Substitutions in a helical minibinder against a Flavonifractor phosphoesterase

The target was a phosphoesterase from Flavonifractor, or possibly one domain of it. Its site lay mostly on strands near the C-terminus, with a neighbouring helix at the edge.

Target sequence: MKLVLFSDSHGNVANMADVVRLEHPDRVLHMGDLARDAEELARQFPDIPVTYVPGNCDGRRPDLPDERCFTLEGCKILMTHGHTYHVKMGPGAAIRAAREAGAGLLCFGHTHEALCEFQNGLWIVNPGAAGSLVQPTYAVAVLEEGGAVCYLSHI

Starting binder sequence: MRFARLDSDELDRRYRRELRRRGRRMGVSLHDLLEFARFYNGVMEQMAESPSPRLERMLERAAREQPDAAALFFEFLPERLARQ

Backbone model:
Amino acid sequence: MKLVLFSDSHGNVANMADVVRLEHPDRVLHMGDLARDAEELARQFPDIPVTYVPGNCDGRRPDLPDERCFTLEGCKILMTHGHTYHVKMGPGAAIRAAREAGAGLLCFGHTHEALCEFQNGLWIVNPGAAGSLVQPTYAVAVLEEGGAVCYLSHI
Amino acid sequence: MRFARLDSDELDRRYRRELRRRGRRMGVSLHDLLEFARFYNGVMEQMAESPSPRLERMLERAAREQPDAAALFFEFLPERLARQ
Repeated sequence: MKLVLFSDSHGNVANMADVVRLEHPDRVLHMGDLARDAEELARQFPDIPVTYVPGNCDGRRPDLPDERCFTLEGCKILMTHGHTYHVKMGPGAAIRAAREAGAGLLCFGHTHEALCEFQNGLWIVNPGAAGSLVQPTYAVAVLEEGGAVCYLSHI
Repeated sequence: MRFARLDSDELDRRYRRELRRRGRRMGVSLHDLLEFARFYNGVMEQMAESPSPRLERMLERAAREQPDAAALFFEFLPERLARQ
């Protein structure tokens, strides 16, 4: 199963649409800023599930959870925008939450800084800003047999 | 700790040099080469911490699904690049 990971698109749906056409993912995860960008992407690609959470710039979305924890291909995923974990001060609180949940993959955003590291059984991934004017980025996660392999790419 | 990363800029540069040298298309896009290289690096990073048959199977499957990208990547992968 191939996932494409986006965050911080800030109105740039076109960048994400280009990536979806290129990568042909089985599913998209969007970590917020803006949830409405994920909704528009889902409208453009109705055959590709888009899972998303709101970010700090999304305002109040009582219809959306601030984070999601779910399993795909036997790999547990914690996804959050990360502002609720104060990830601008460092990812430590989000990492602890992911480990306490027994996750194999932590997906977050907010910092606009791409990160993709494997530490002690956990992939720690921030796809960076899909909407960056300077260096837009995304991530890919390949899930198989209870595990993941992750990498960054740029648009 | 430094990750054992293949230099994507170096692969891009080698791909473009080889394209100029041949004077025609490579049969493998730069995107496909870089995608395989990034996946390989992800496998190697995880293998360094937790070797597993799953990772070997994932790499073998990726190479079977993109045989031309895998072949070109391994032609460009000197032992010194793989050690860094």

The binder's second helix lay against target F118, W123, V142, V149 and Y151, while its third reached target E144 and E145. All structures and effects on binding were computational calls on modelled interfaces, not measurements. Every substitution was in the binder, and each mutant was compared with its parent, the best design up to then.

The first mutant was G42A+E49Q, both in helix 2. G42 had grazed target W123, V149 and C150, while E49 had rested on target F118 and hydrogen-bonded to the backbone of N120 and G121. Once these substitutions were made, the predicted interaction was strengthened. A42 also brushed target Y151, and Q49 hydrogen-bonded to the F118 backbone, a bond that binder E45 lost. Alanine may have steadied the helix, and glutamine can donate as well as accept hydrogen bonds, but their contributions were not separated. This mutant became the parent.

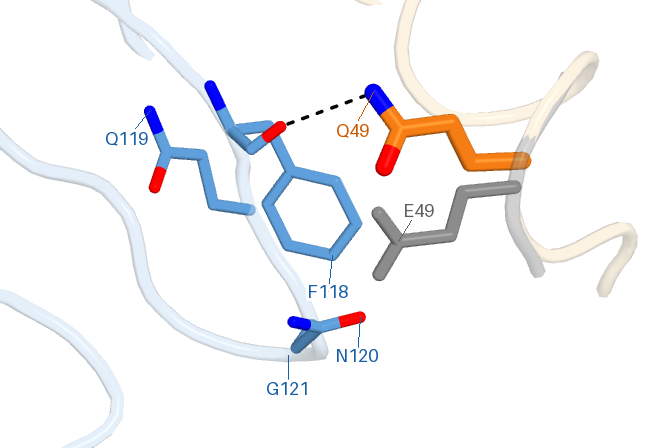
E49Q beside target F118, N120 and G121, with the old side chain gray, the new one orange and target residues blue. These views use one predicted model apiece and draw its polar contacts as dashes; a bond that most other predictions lack is treated as absent in the text.

R54H+M58E changed helix 3, where R54 had lain against target E145 and G147, and M58 against V142, E144 and V149. In this variant, predicted recognition was far poorer than in the parent. No reliable binding arrangement emerged. Burying a carboxylate beside valines and a glutamate was probably costly, as may have been losing arginine's charge.

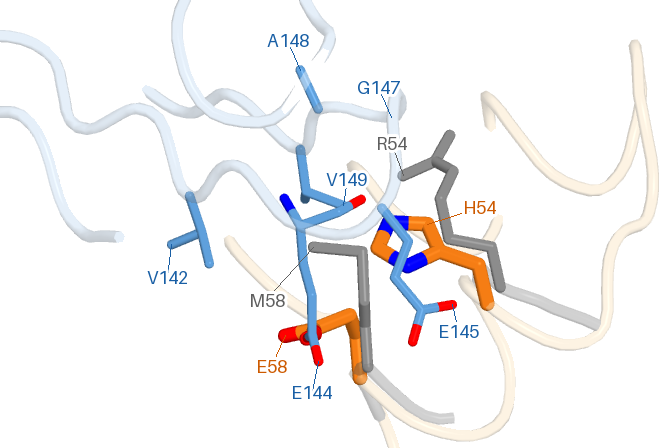
R54H+M58E with target V142, E144, E145, G147 and V149.

In R38K+M58Q, the old arginine had contacted target Y151 and hydrogen-bonded to S153, and the methionine had covered V142, E144 and V149. Modelled binding strength seemed lower than for the parent. K38 kept Y151 and the hydrogen bond but lost its packing against S153, and Q58 touched only E144. A polar amide probably suited the target's valines less well than methionine.

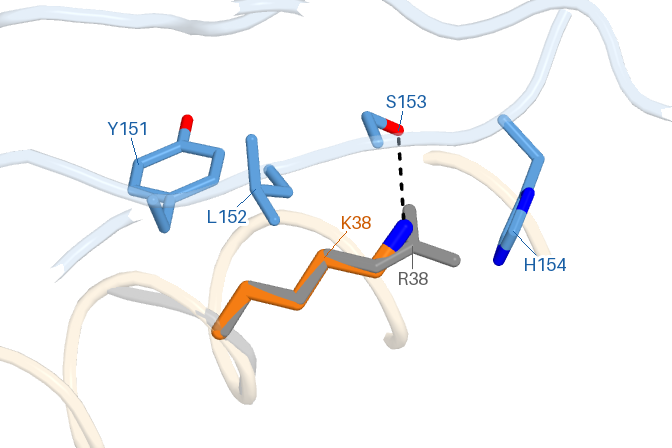
R38K next to target Y151 and S153.

V43K+Q49H+S50I replaced the valine resting on target V149, the glutamine bonded to the F118 backbone and a loop serine that skimmed F118. The binder was predicted to rank far below the parent. It could not be placed with confidence. Lysine against a hydrophobic surface was a plausible cause, though histidine may also have broken the backbone bond.

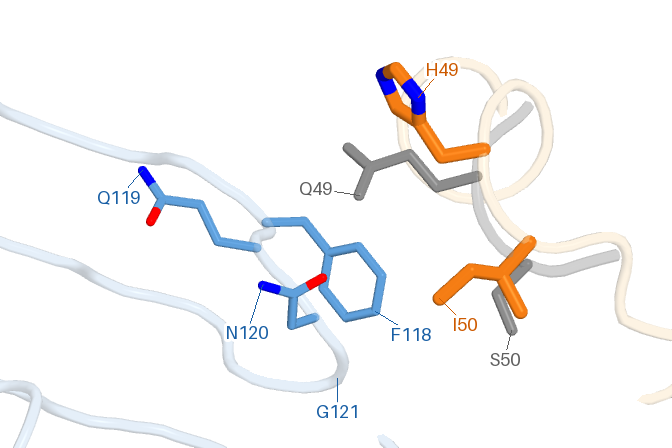
Q49H+S50I, overlaid on the parent's pose, near target F118 and N120.

Next came A42T+R61K. A42 had lightly touched target W123, V149, C150 and Y151, and R61 had formed a salt bridge with target E144. With both substitutions made, the computed interaction was undermined. K61 kept the bridge and T42 pressed on target W123 and V149, but binder Q46 and Q49 lost their hydrogen bonds and R38 its packing on target S153. The branched threonine may have nudged the helix out of position.

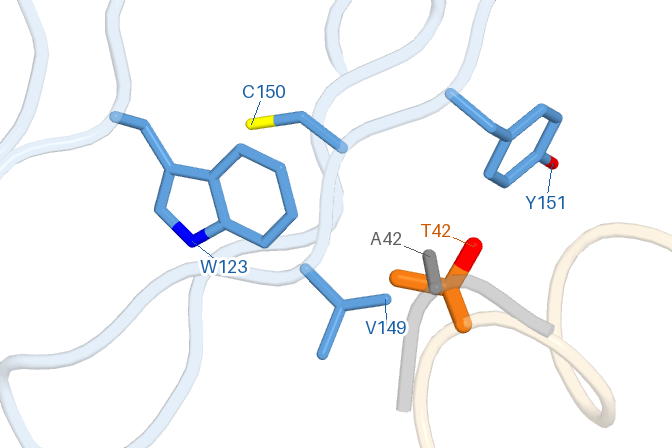
A42T among target W123, V149, C150 and Y151.

In E35I+F39Q+R54N, E35 had hydrogen-bonded to target Y151 near the like-charged E23, F39 had covered V142, V149 and Y151, and R54 had met E145 and G147. Recognition was predicted to be much poorer than in the parent. The binder shifted, with I35 on target L22 and E23, Q39 off V149 and N54 on E144. Some new packing appeared, but binder Q46 left target F118 and Q49 lost its backbone bond. Removing the central aromatic ring and the bond to target Y151 may have loosened the fit.

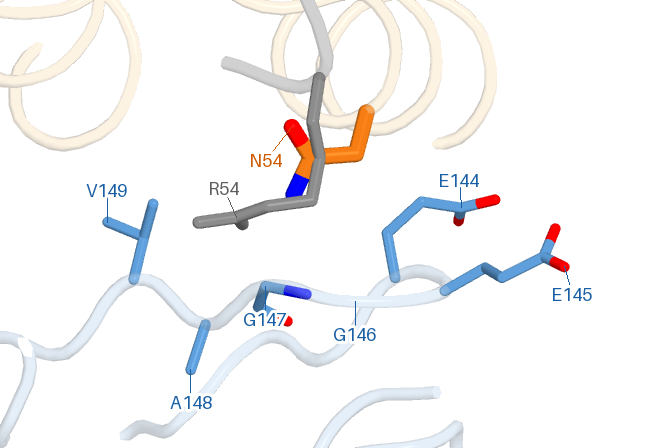
R54N near target E144, E145 and G147.

M1Q+H31D+R54M altered a terminal residue with no steady contact, the histidine on target L22 and the arginine on E145 and G147. Predicted binding strength seemed far lower than for the parent. Q1 and D31 made no lasting contact, M54 kept only target E145, and binder E35 lost target Y151. Aspartate was perhaps repelled by target E23, while methionine offered no charge to the acidic loop.

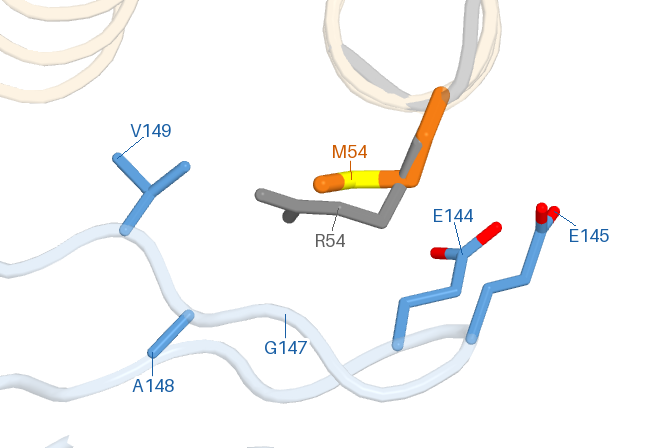
R54M beside target E144, E145 and G147.

M1Q+A42G+P53A changed two residues without steady contacts and restored glycine where alanine had brushed target W123, V149, C150 and Y151. In the predictions, this binder ranked below the parent. Q1 and A53 stayed clear of the target, and G42 no longer reached Y151. This fitted a preference for alanine at 42, though the other substitutions could have affected the fold.

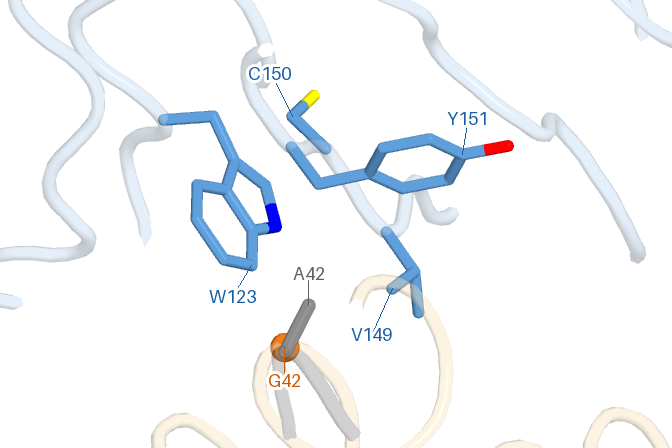
A42G facing target W123, V149, C150 and Y151.

In E35D+E45R+P78A, E35 had bonded to target Y151 close to E23, whereas E45 and the helix 4 residue P78 had no steady contact in the parent. Once these were substituted, the modelled interaction was strengthened. D35 kept the same contacts, R45 gained a hydrogen bond to the backbone of target C116, and A78 remained off the interface. Arginine's reach may have helped, as may removing a helical proline, but neither was isolated. This mutant became the parent.

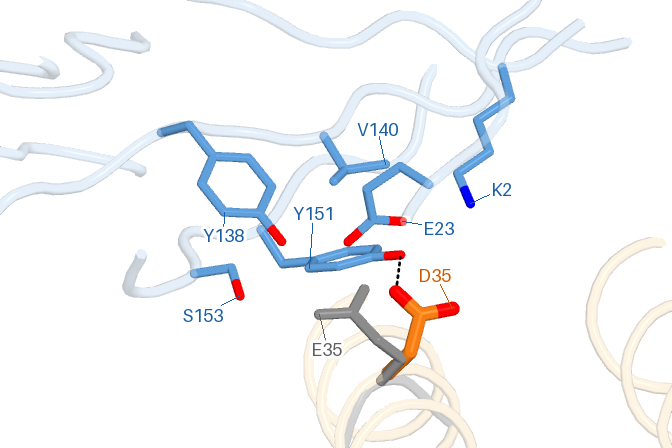
E35D with target K2, E23 and Y151.

R54F+L55I exchanged the arginine on target E145 and G147 and a leucine that grazed V149. Computed recognition was poorer than in the parent. F54 kept those contacts and added target E144, while I55 still only grazed V149. The extra packing apparently did not replace a positive charge beside the glutamates, although isoleucine could also have strained the helix.

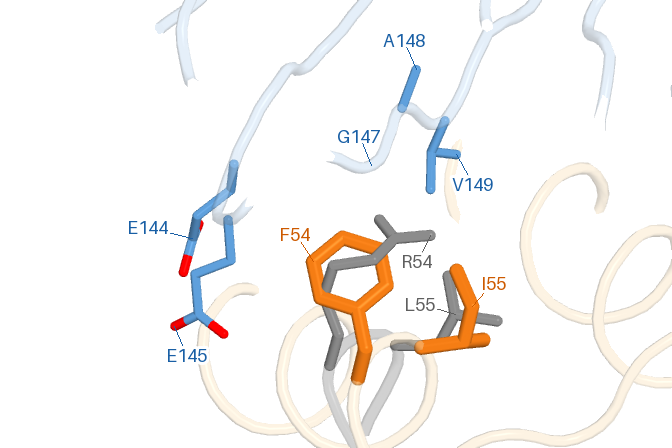
R54F+L55I against target E144, E145, G147 and V149.

F3Y+D9E involved a loop residue without steady contact and a helix 1 aspartate hydrogen-bonded to target H154. Predicted binding strength seemed level with the parent's. Y3 stayed off the target, E9 kept the bond, and binder D12 gained one to H154. This edge seemed tolerant of conservative changes, and the parent was retained.

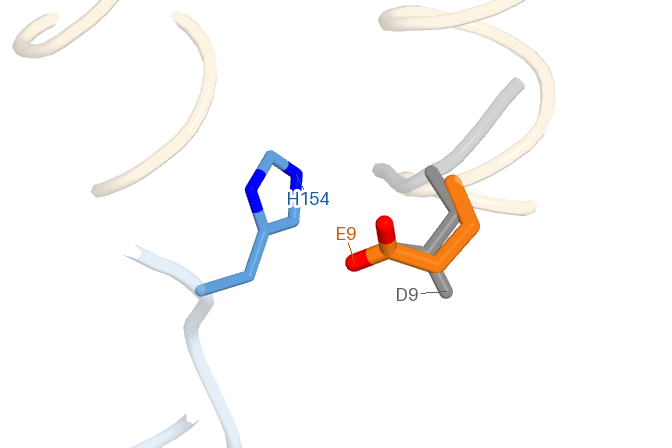
D9E beside target H154.

In H31L+R54Y+R61Y, H31 had touched target L22 and hydrogen-bonded to E23, R54 had lain on E145 and G147, and R61 had paired with E144. The binder was expected to rank well below the parent. No dependable pose was found. All three substitutions removed a basic or hydrogen-bonding partner for a target glutamate, which may explain the loss.

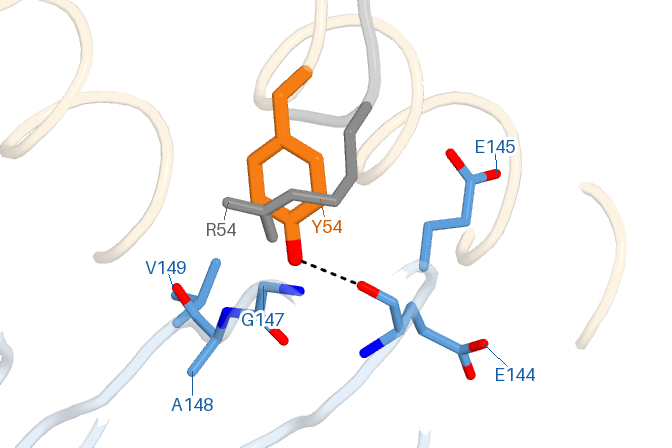
R54Y near target E144, E145 and G147.

L55F+R57K+R61K changed the leucine grazing target V149 and the arginines bridged to E145 and E144. With these in place, the predicted interaction was severely undermined. F55 gained nothing, K57 lost steady contact and K61 scarcely reached target E144. Charge alone seemed insufficient. Since K61 had held its bridge in A42T+R61K, the shorter reach of K57 or the bulk of F55 may have contributed.

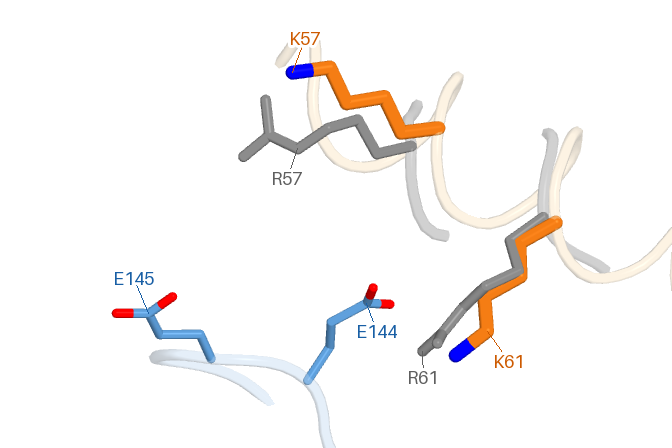
R57K+R61K opposite target E144 and E145.

In R38K+R45L+L55N, R38 had contacted target Y151 and S153, R45 had bonded to the C116 backbone, and L55 had skimmed V149. Modelled recognition was about equal to the parent's, so the parent stayed. K38 kept Y151 and the S153 bond, L45 brushed target W123, and N55 still skimmed V149. Binder D35 lost packing on target Y151 and Q46 its bond to W123, perhaps offset by new bonds from binder S8 and D12 to the backbone of target L152 and H154. The result hinted that M58Q had been the costlier half of R38K+M58Q.

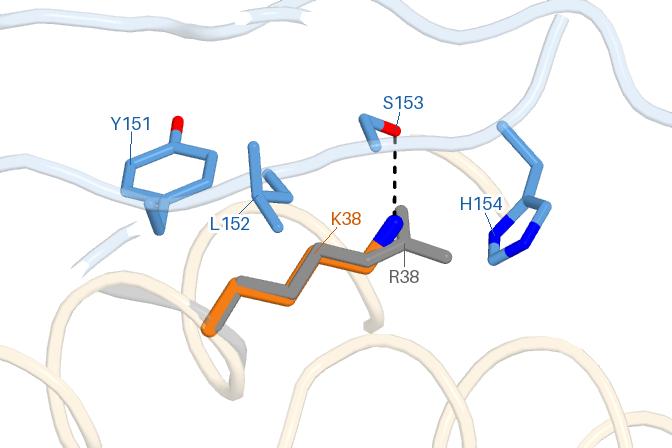
R38K alongside target Y151, L152, S153 and H154.

F39W+V43E+L55V altered three residues around target V149: F39 had also covered V142 and Y151, V43 had rested on it, and L55 had only grazed it. Computed binding strength seemed far lower than for the parent. The complex had no trustworthy pose. Tryptophan may have been too large, and glutamate, like lysine earlier, put a charge on a hydrophobic patch.

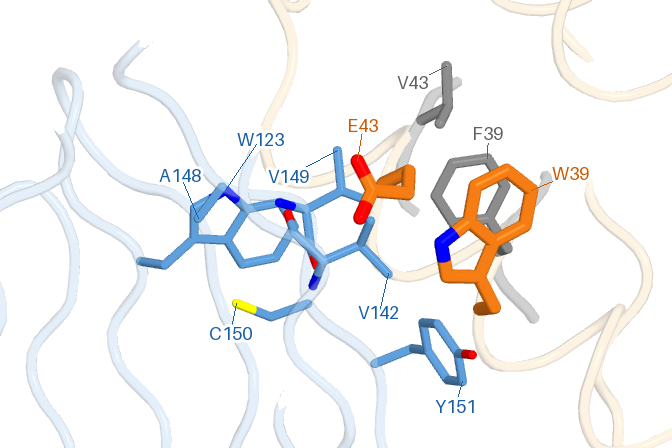
F39W+V43E, overlaid on the parent's pose, with target V142, V149 and Y151.

D35V+R54K+R61Y replaced the aspartate bonded to target Y151, the arginine on E145 and G147, and the arginine bridged to E144. The binder was predicted to rank far below the parent. Its placement was too uncertain to assign contacts. Valine could not keep the hydrogen bond, nor tyrosine the salt bridge, so lysine's own effect was unclear.

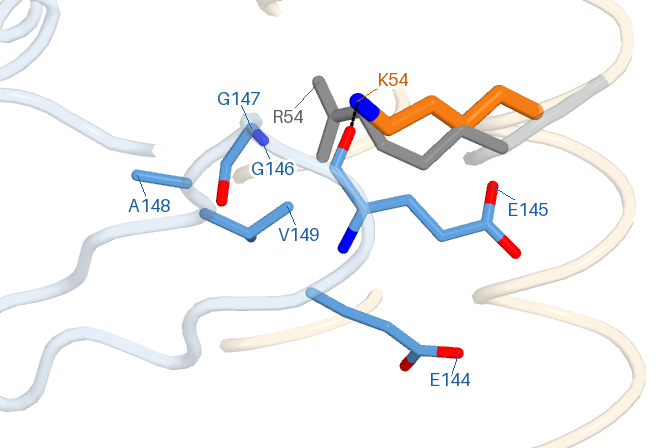
R54K near target E144, E145 and G147.

The best design overall carried E35D+G42A+E45R+E49Q+P78A. It had a confidently modelled interface and was predicted to bind far better than the start.

Final binder sequence: MRFARLDSDELDRRYRRELRRRGRRMGVSLHDLLDFARFYNAVMRQMAQSPSPRLERMLERAAREQPDAAALFFEFLAERLARQ

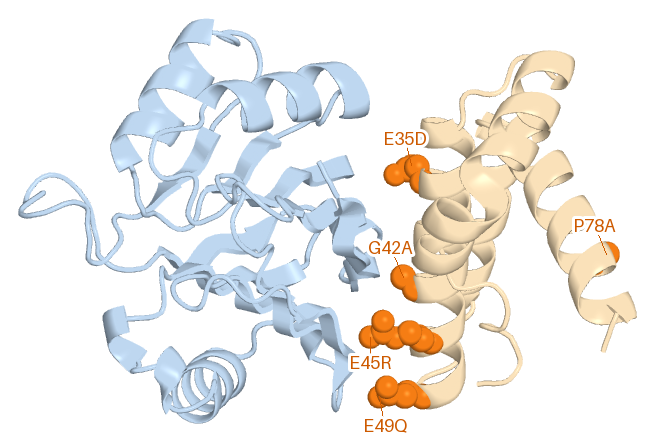
The final complex, with the target pale blue, the binder pale orange and side chains changed from the start as orange spheres.

Although substitutions were never tested singly, the predictions favored a hydrophobic centre of binder F39, V43 and M58 over target V142, V149 and Y151, with a small alanine at 42. Around it they favored hydrogen bonds from binder H31 to target E23, D35 to Y151, R38 to S153, Q46 to W123 and Q49 to the F118 backbone. Binder R45 added a bond to target C116, though positions 38, 45 and 55 showed some latitude. The target's acidic E144 and E145 appeared best served by arginines at binder 54, 57 and 61, and every mutant replacing R54 ranked lower. The predictions argued against charged, polar or oversized side chains in the centre, an acid at 31, hydrophobic residues at 35, and giving up the arginines facing the acidic edge.